A site that mixes exposed hydrophobic side chains with charged loops poses a double problem: a binder must cover the nonpolar surface without stripping water from charges it cannot pair. Such a site lies on the target here, an SRPBCC domain-containing protein from an Alphaproteobacteria bacterium.

The target sequence is: MTRPTAIAVQTFKASPQRVYEAILDPDMIARWMFGPLLREETILHIDSDLRVGGEFSYKVRRGDNEIDHVGKFVELDPPKRIVFTWGIVGESADDPSQVVIDITPTPEGCSVRLTHEMDEQWAAYVDMARGSWEKMLGVLATLL

The starting design, a helical minibinder of 89 residues, is: QSDLDELRELAAKAESLAEEAKTSDKEKREELFEEAAHAKARFRVRVKRRRRRRRRRGRSLSSSDEALIASLAKKIDEAIANIKKLLDE

Predicted complex (target, then binder):
């Protein structure tokens, strides 16, 4: 049985290396994954140990809820590929999903394909996940 | 039993989100749908923790506890399906 998978694609006029670095830069993460371009929230911290096997924690407050996005870097292959696990503390962190980001050169810059594979019980959320990632990657494109 | 009460509260929360979605616009429905996912995820964690505590005492959950958990899980999943249906209209 095929696992539920959200796929988001975004083109960039920036080079593959610049996009790779921006995806992982904490200052950029605070702007392309979180913050006022996307939603009303307070960023509490963006912390990462940027190495294979390194862990990250992106913690925000939305309304009355604190949400801590955590994972581990599985692959870091600049400028072309990033793989990390993705979960929320107290929710999915013990059974995280996996996100694959592939960066492919184009004549005008590069194209990013983000693939988020999740457990079967989340199948109803695939379209929402795709839309959320598309919006985030779109924001990243405006910042480069 | 306070942890069973937490499970009931999470199911009630999901049902409340689905009820609110009936009279909400699309943007709000998306928010409610996401909140329902959080409720489901937290429900799963609470069930796992309860099962782990019982195993440490050399037991499994009673049949009445399992029936209650199944009933509450069904309520959460039905609430999520209802919100999803409204989003797809």

All structures and binding effects described here are computed, not measured. The binder begins with its second helix against target residues that include R62, E91, W122, Y125 and M128. Each step mutates the parent, the best design so far. Mutated positions always belong to the binder, and a variant replaces the parent only if it is predicted to be better.

## Step 1: E34Y and I80L

In the parent, E34 forms a salt bridge with target R62, and I80, on helix 3, rests against target Y125. The predicted effect of E34Y with I80L is to reduce binding sharply. The variant cannot be placed reliably on the target. Loss of the charge pair is a plausible cause, but the two mutations are not separated.

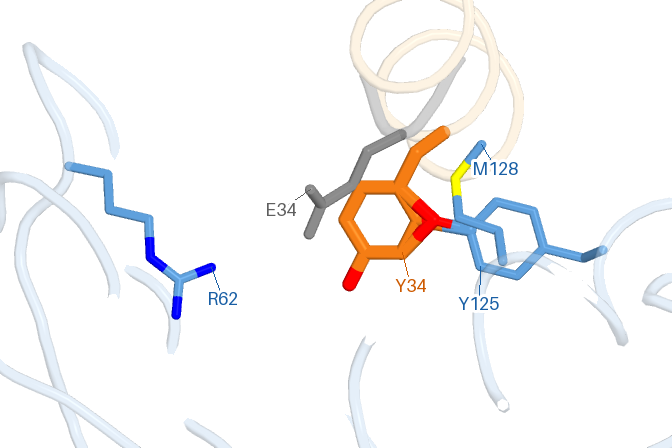
E34Y near target R62, Y125 and M128, with the old side chain gray, the new one orange and target residues blue. Throughout, dashed lines are the polar contacts of just the one model drawn; the description keeps to bonds found in a majority of the models.

## Step 2: N82E

N82 lies on helix 3 and has no lasting contact with the target. For the N82E variant, we would expect binding on par with the parent's. The glutamate finds no partner either, which probably explains why the added charge matters little.

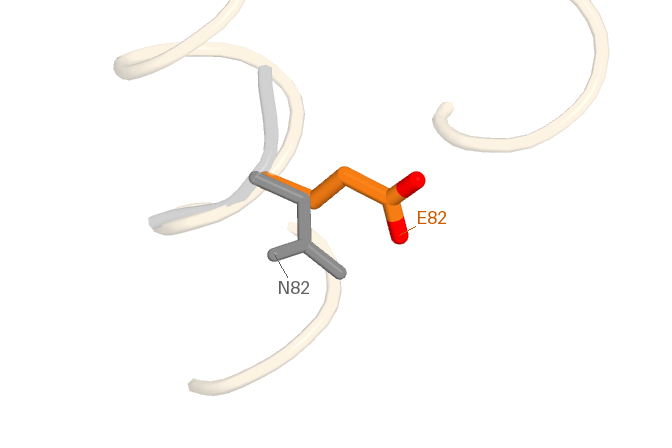
N82E, with no target residue near enough to be drawn.

## Step 3: K40L

K40, on helix 2, hydrogen-bonds to the backbone of target Q121 and lies against target Q121 and W122. In the model, K40L seems to hurt binding. Leucine only grazes target W122 and Y125. Binder H38 and R42 gain contacts, but binder E30 leaves target M128, and binder F33 loses its packing with target A124 and its backbone hydrogen bond to target Y125. This suggests that the helix settles differently without the lysine.

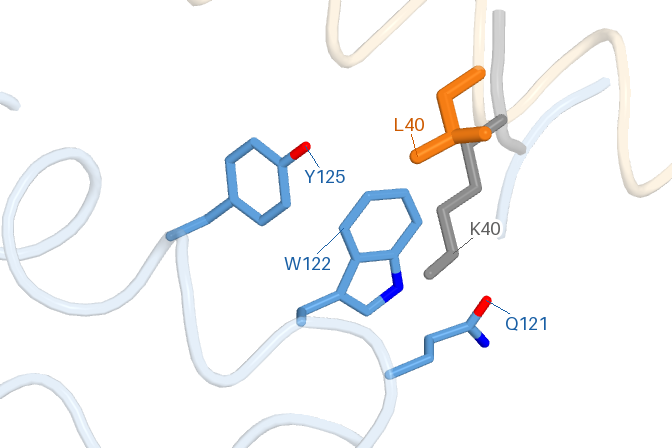
K40L beside target Q121, W122 and Y125.

## Step 4: A37G, K40L and S64E

K40L is now combined with A37G and S64E. A37, on helix 2, meets target Y125 through packing and a backbone hydrogen bond, while S64, on helix 3, has no persistent contact. The binder with all three mutations is predicted to bind more avidly than the parent, and it becomes the new parent.

G37 keeps the hydrogen bond, L40 now packs against target W122, and E64 remains uninvolved. Since K40L alone is unfavorable, its companions make the difference. Removing the methyl group at position 37 may let the helix seat the leucine better, although a contribution from E64 cannot be excluded.

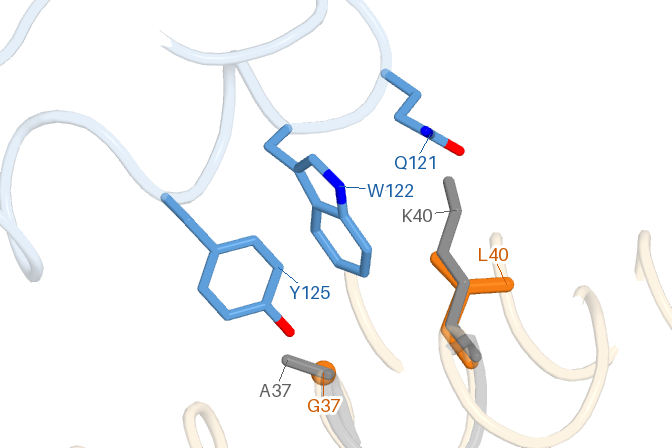
A37G and K40L with target Q121, W122 and Y125.

## Step 5: A41G and V45A

Further along helix 2, A41 contacts target E91 and W122, and V45 contacts target G90 and E91. Together, A41G and V45A are predicted to be affinity-enhancing, and both are carried forward. G41 only brushes target G90, E91 and W122, while A45 stays against target E91. Smaller residues may fit this loop well enough to offset glycine's usual cost to helix stability, but neither mutation can be credited alone.

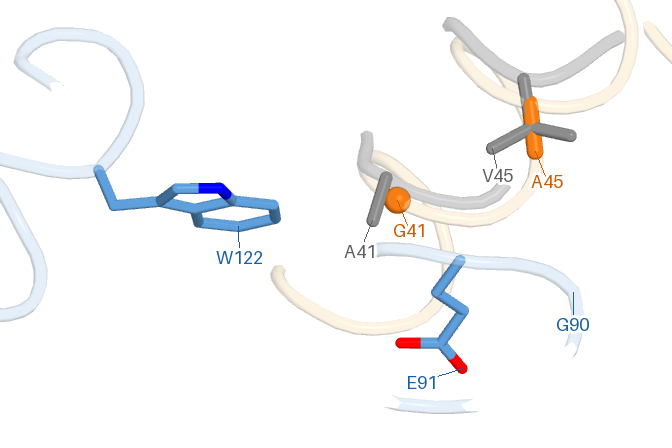
A41G and V45A facing target G90, E91 and W122.

## Step 6: F33H

F33, on helix 2, nestles among target A124, Y125 and M128 and has a backbone hydrogen bond to that tyrosine. What F33H does, in the model, is weaken binding greatly. Histidine retains only the contact with target M128, and binder R44 loses its hydrogen bond to target Q121. A smaller, polar ring probably covers this hydrophobic patch poorly.

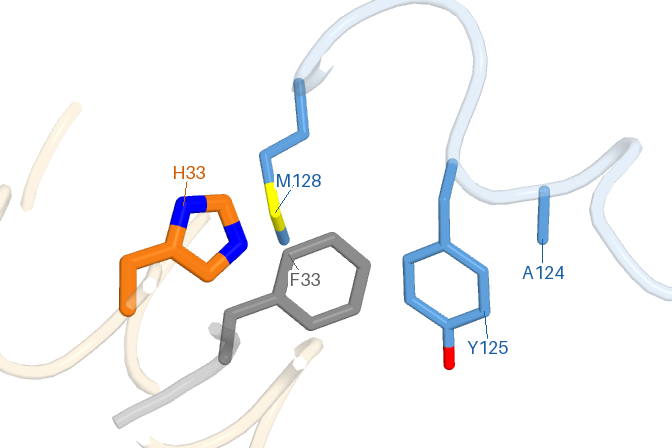
F33H against target A124, Y125 and M128.

## Step 7: E35H, A45I and K84R

A45 touches target E91. The other positions are peripheral, with E35 just reaching target N65 and K84, on helix 3, just reaching target A124 and D127. With E35H, A45I and K84R, we would expect weaker binding than the parent's. I45 packs against target D94 instead, while H35 and R84 remain marginal. A branched hydrophobic residue may suit the acidic loop poorly, though any of the three could be responsible.

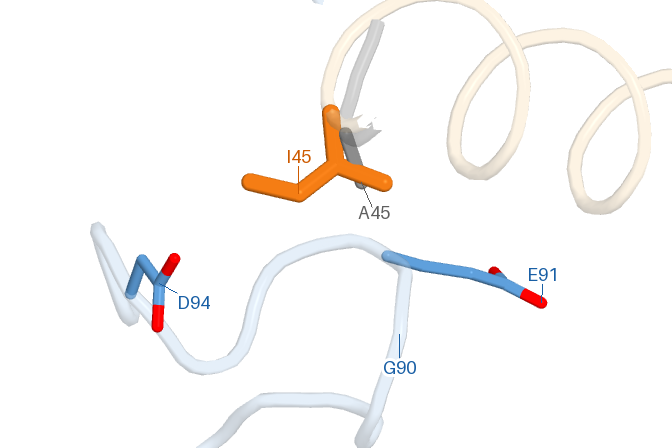
A45I beside target G90, E91 and D94.

## Step 8: A45Q

A45Q replaces the same alanine, next to target E91, with a longer polar residue. The mutation seems not to matter for predicted binding. Glutamine lies against target G90, so the position can accommodate a larger side chain, perhaps provided it is flexible and unbranched near the backbone.

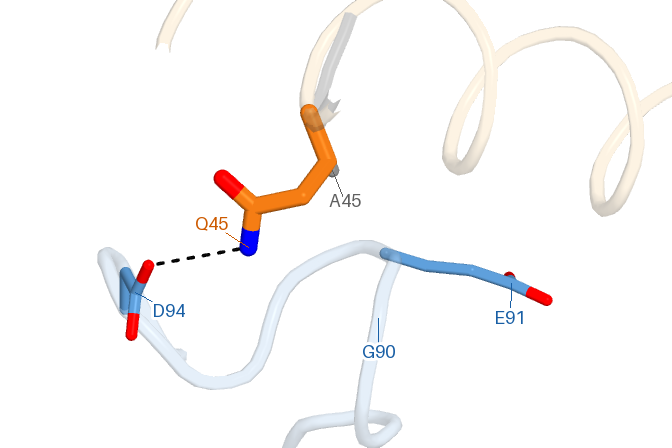
A45Q beside target G90, E91 and D94.

## Step 9: E30H

E30, early in helix 2, leans on target M128. The binder with E30H is expected to bind about as avidly as the parent. Histidine makes the same contact, which suggests that the negative charge is unimportant here.

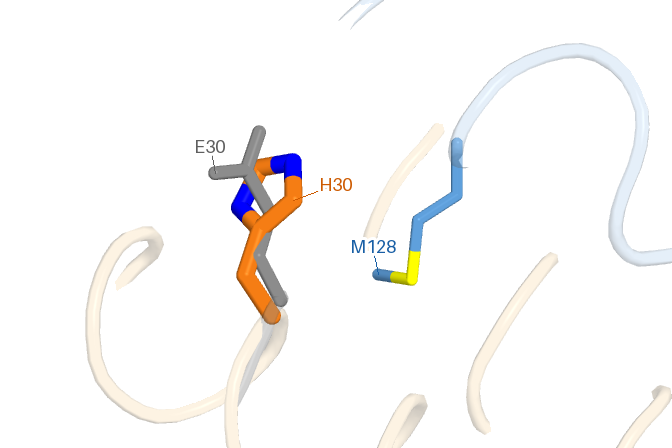
E30H next to target M128.

## Step 10: F33L and G41H

F33 covers target A124, Y125 and M128, whereas G41 lightly touches target G90, E91 and W122. The pairing of F33L with G41H is computed to be strongly affinity-reducing. No dependable bound arrangement emerges. Leucine may cover less of the patch and histidine may crowd the target, but there are no contacts against which to check either idea.

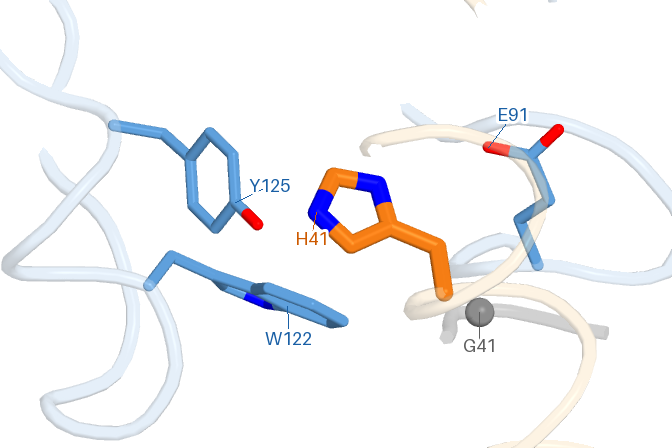
G41H with target E91, W122 and Y125.

## Step 11: E30N

E30N puts a shorter, neutral residue where glutamate meets target M128. Its modelled effect is to leave binding about as it was. Asparagine scarcely reaches the methionine, and a salt bridge appears between binder R52 and target D94. Taken with E30H, this suggests that position 30 contributes little, although the new bridge could mask a small loss.

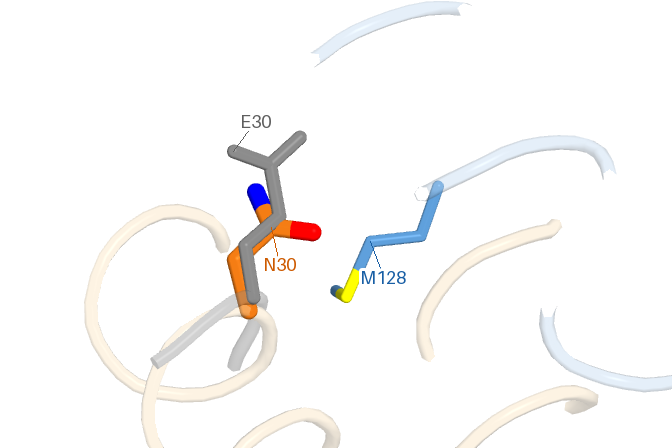
E30N next to target M128.

## Step 12: F33E, E34P and R42K

F33 occupies the hydrophobic patch and E34 pairs with target R62. R42, also on helix 2, hydrogen-bonds to target N65 and forms a closely packed salt bridge with target E91. For the variant carrying F33E, E34P and R42K, we would expect far weaker binding than the parent's. Its position on the target is uncertain. A carboxylate facing nonpolar surface and a proline within a helix are both likely liabilities, so little can be inferred about the lysine.

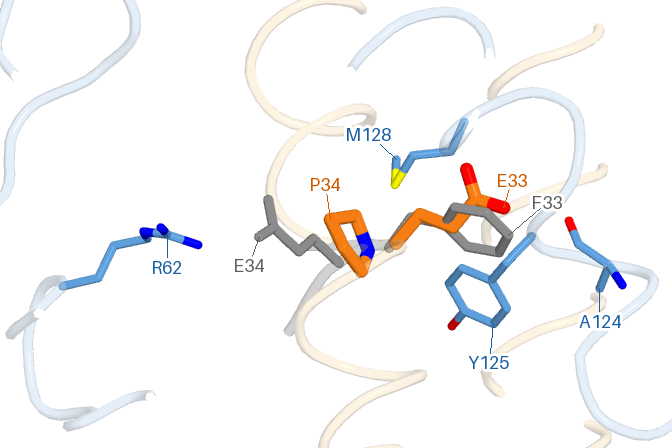
F33E and E34P laid onto the parent's pose, with target R62, A124, Y125 and M128.

## Step 13: G41K, R42Q and R44H

G41 skims target G90, E91 and W122, R42 links target N65 and E91, and R44 packs against and hydrogen-bonds to target Q121. In the prediction, G41K, R42Q and R44H together seem to hurt binding badly.

K41 presses on target E91 and W122. Q42 hydrogen-bonds to target E91 but cannot form a salt bridge, and H44 keeps the bond to target Q121. Binder E34 also parts from target R62, and binder H38 from target I67. Bulk at position 41 may displace the helix, compounding the loss of charge at 42.

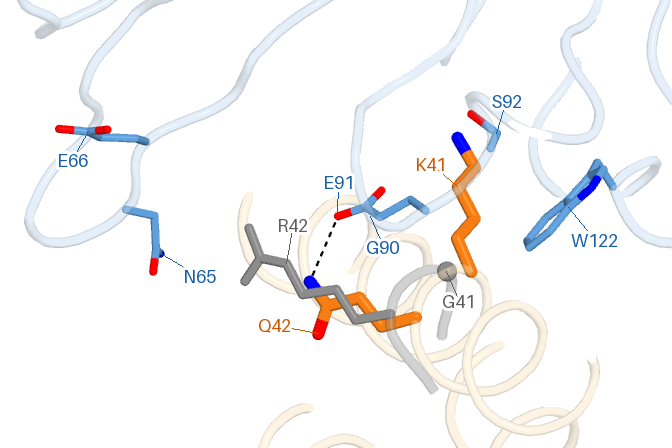
R42Q and G41K among target N65, G90, E91 and W122.

## Step 14: F33I, L40A and R42N

Here F33 sits on the patch around target Y125, L40 on target W122, and R42 by target N65 and E91. The binder with F33I, L40A and R42N is predicted to bind much less avidly than the parent. The model gives no trustworthy complex. Shrinking three interface side chains at once probably removes too much contact, but their shares are unknown.

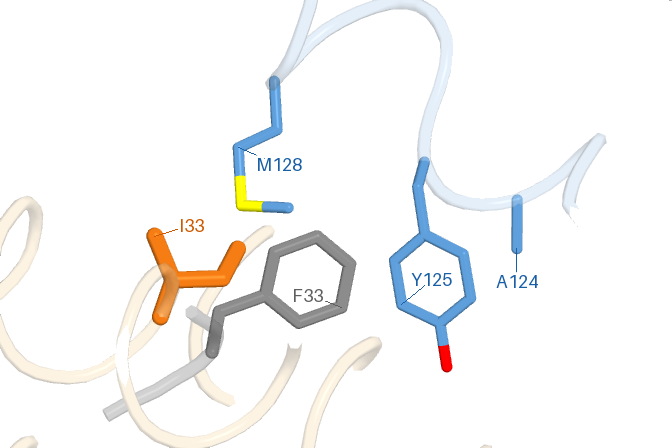
F33I with target A124, Y125 and M128.

## Step 15: H38R and I80T

H38, in the middle of helix 2, touches target I67 and E91 and hydrogen-bonds to the latter, while I80 contacts target Y125. H38R with I80T is computed to be roughly affinity-neutral. Arginine preserves the packing but loses the hydrogen bond and approaches the like charge of target R62, and threonine hardly reaches the tyrosine. The contacts do not explain why these apparent costs are tolerated.

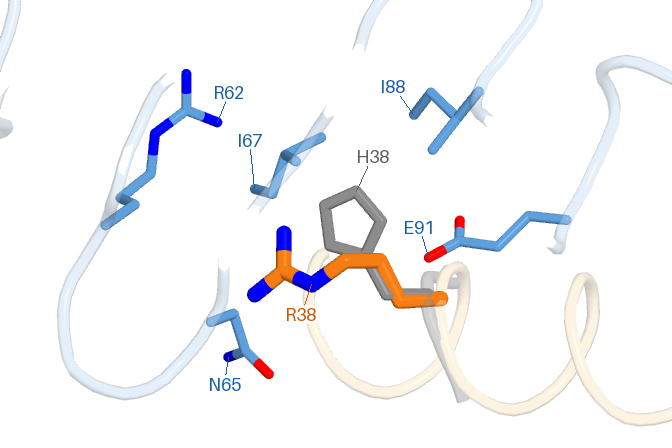
H38R among target R62, N65, I67, I88 and E91.

## Step 16: H38R, G41F and K84E

H38R, beside target I67 and E91, is now joined by G41F and K84E. G41 has only glancing contact with target G90, E91 and W122, as does K84 with target A124 and D127. What the three do, by prediction, is reduce binding severely.

R38 behaves as before, F41 lodges against target E91 and W122, and binder L40 loses its hold on that tryptophan. E84 no longer reaches target D127. Because H38R is tolerated in step 15, crowding at 41 or repulsion at 84 is the likelier cause. Crowding would also fit steps 10 and 13, though none of these variants isolates it.

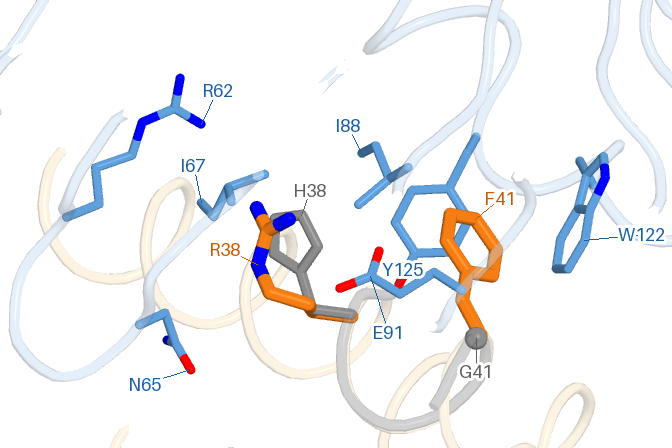
H38R and G41F with target R62, I67, E91, W122 and Y125.

## Step 17: R44F and K85E

R44 lies along target Q121 and hydrogen-bonds to it, while K85, on helix 3, has no stable partner on the target. For R44F with K85E, we would expect binding comparable to the parent's. Phenylalanine keeps the packing with target Q121, and E85 stays out of the interface. The arginine's hydrogen bond therefore appears dispensable.

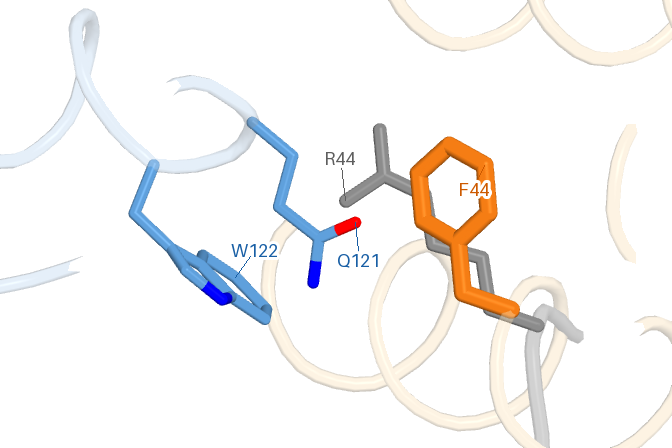
R44F near target Q121 and W122.

## Step 18: R44M

R44M exchanges the same arginine, with its contacts to target Q121, for a flexible nonpolar residue. In the model it seems to help binding, and it is retained. Methionine packs against both target Q121 and W122. Reaching the tryptophan, which neither the parent's arginine nor the rigid phenylalanine does, is the likely source of the gain.

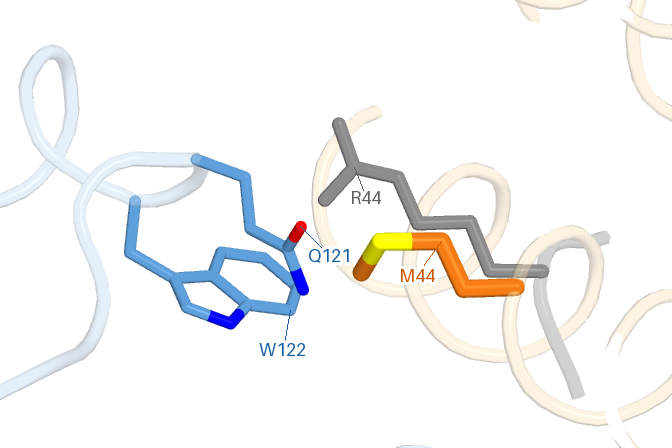
R44M near target Q121 and W122.

## The resulting design

The best design overall comes from step 18 and carries A37G, K40L, A41G, R44M, V45A and S64E. Its interface is modelled with confidence, and it is predicted to be far better than the starting design.

Its sequence is: QSDLDELRELAAKAESLAEEAKTSDKEKREELFEEAGHALGRFMARVKRRRRRRRRRGRSLSSEDEALIASLAKKIDEAIANIKKLLDE

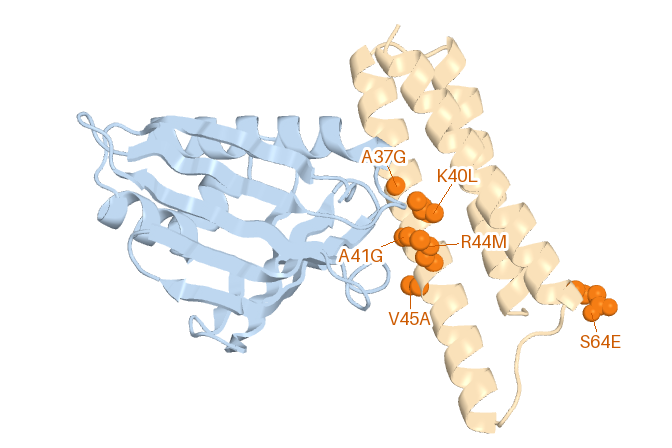
The whole final complex, with the target pale blue, the binder pale orange and the side chains that differ from the start as orange spheres.

## What the target asks of a binder

The predictions favor a helix that brings nonpolar side chains to two places: phenylalanine at 33 for target A124, Y125 and M128, and leucine at 40 with methionine at 44 for target W122. Among these they favor small residues, with glycine at 37 and 41 and alanine at 45. These preferences are interdependent, since leucine at 40 is unfavorable when introduced alone.

Polar contacts border this core. Binder E34 pairs with target R62, and binder R42 with target E91 and N65; every variant that changes either fares much worse, though always alongside other mutations. The final model also places binder H38 on target I67 and E91, binder K48 on target D94 and binder I80 on target Y125, with a salt bridge from binder K84 to target D127. Positions 30, 38, 80, 82 and 85 accept at least some substitution, and 45 accepts glutamine.

The clearest thing to avoid is replacing F33, where even histidine causes a large predicted loss. On the less direct evidence of combined mutations, the predictions also disfavor bulk at 41, β-branched residues at 45, and disturbance of the salt bridges at 34 and 42.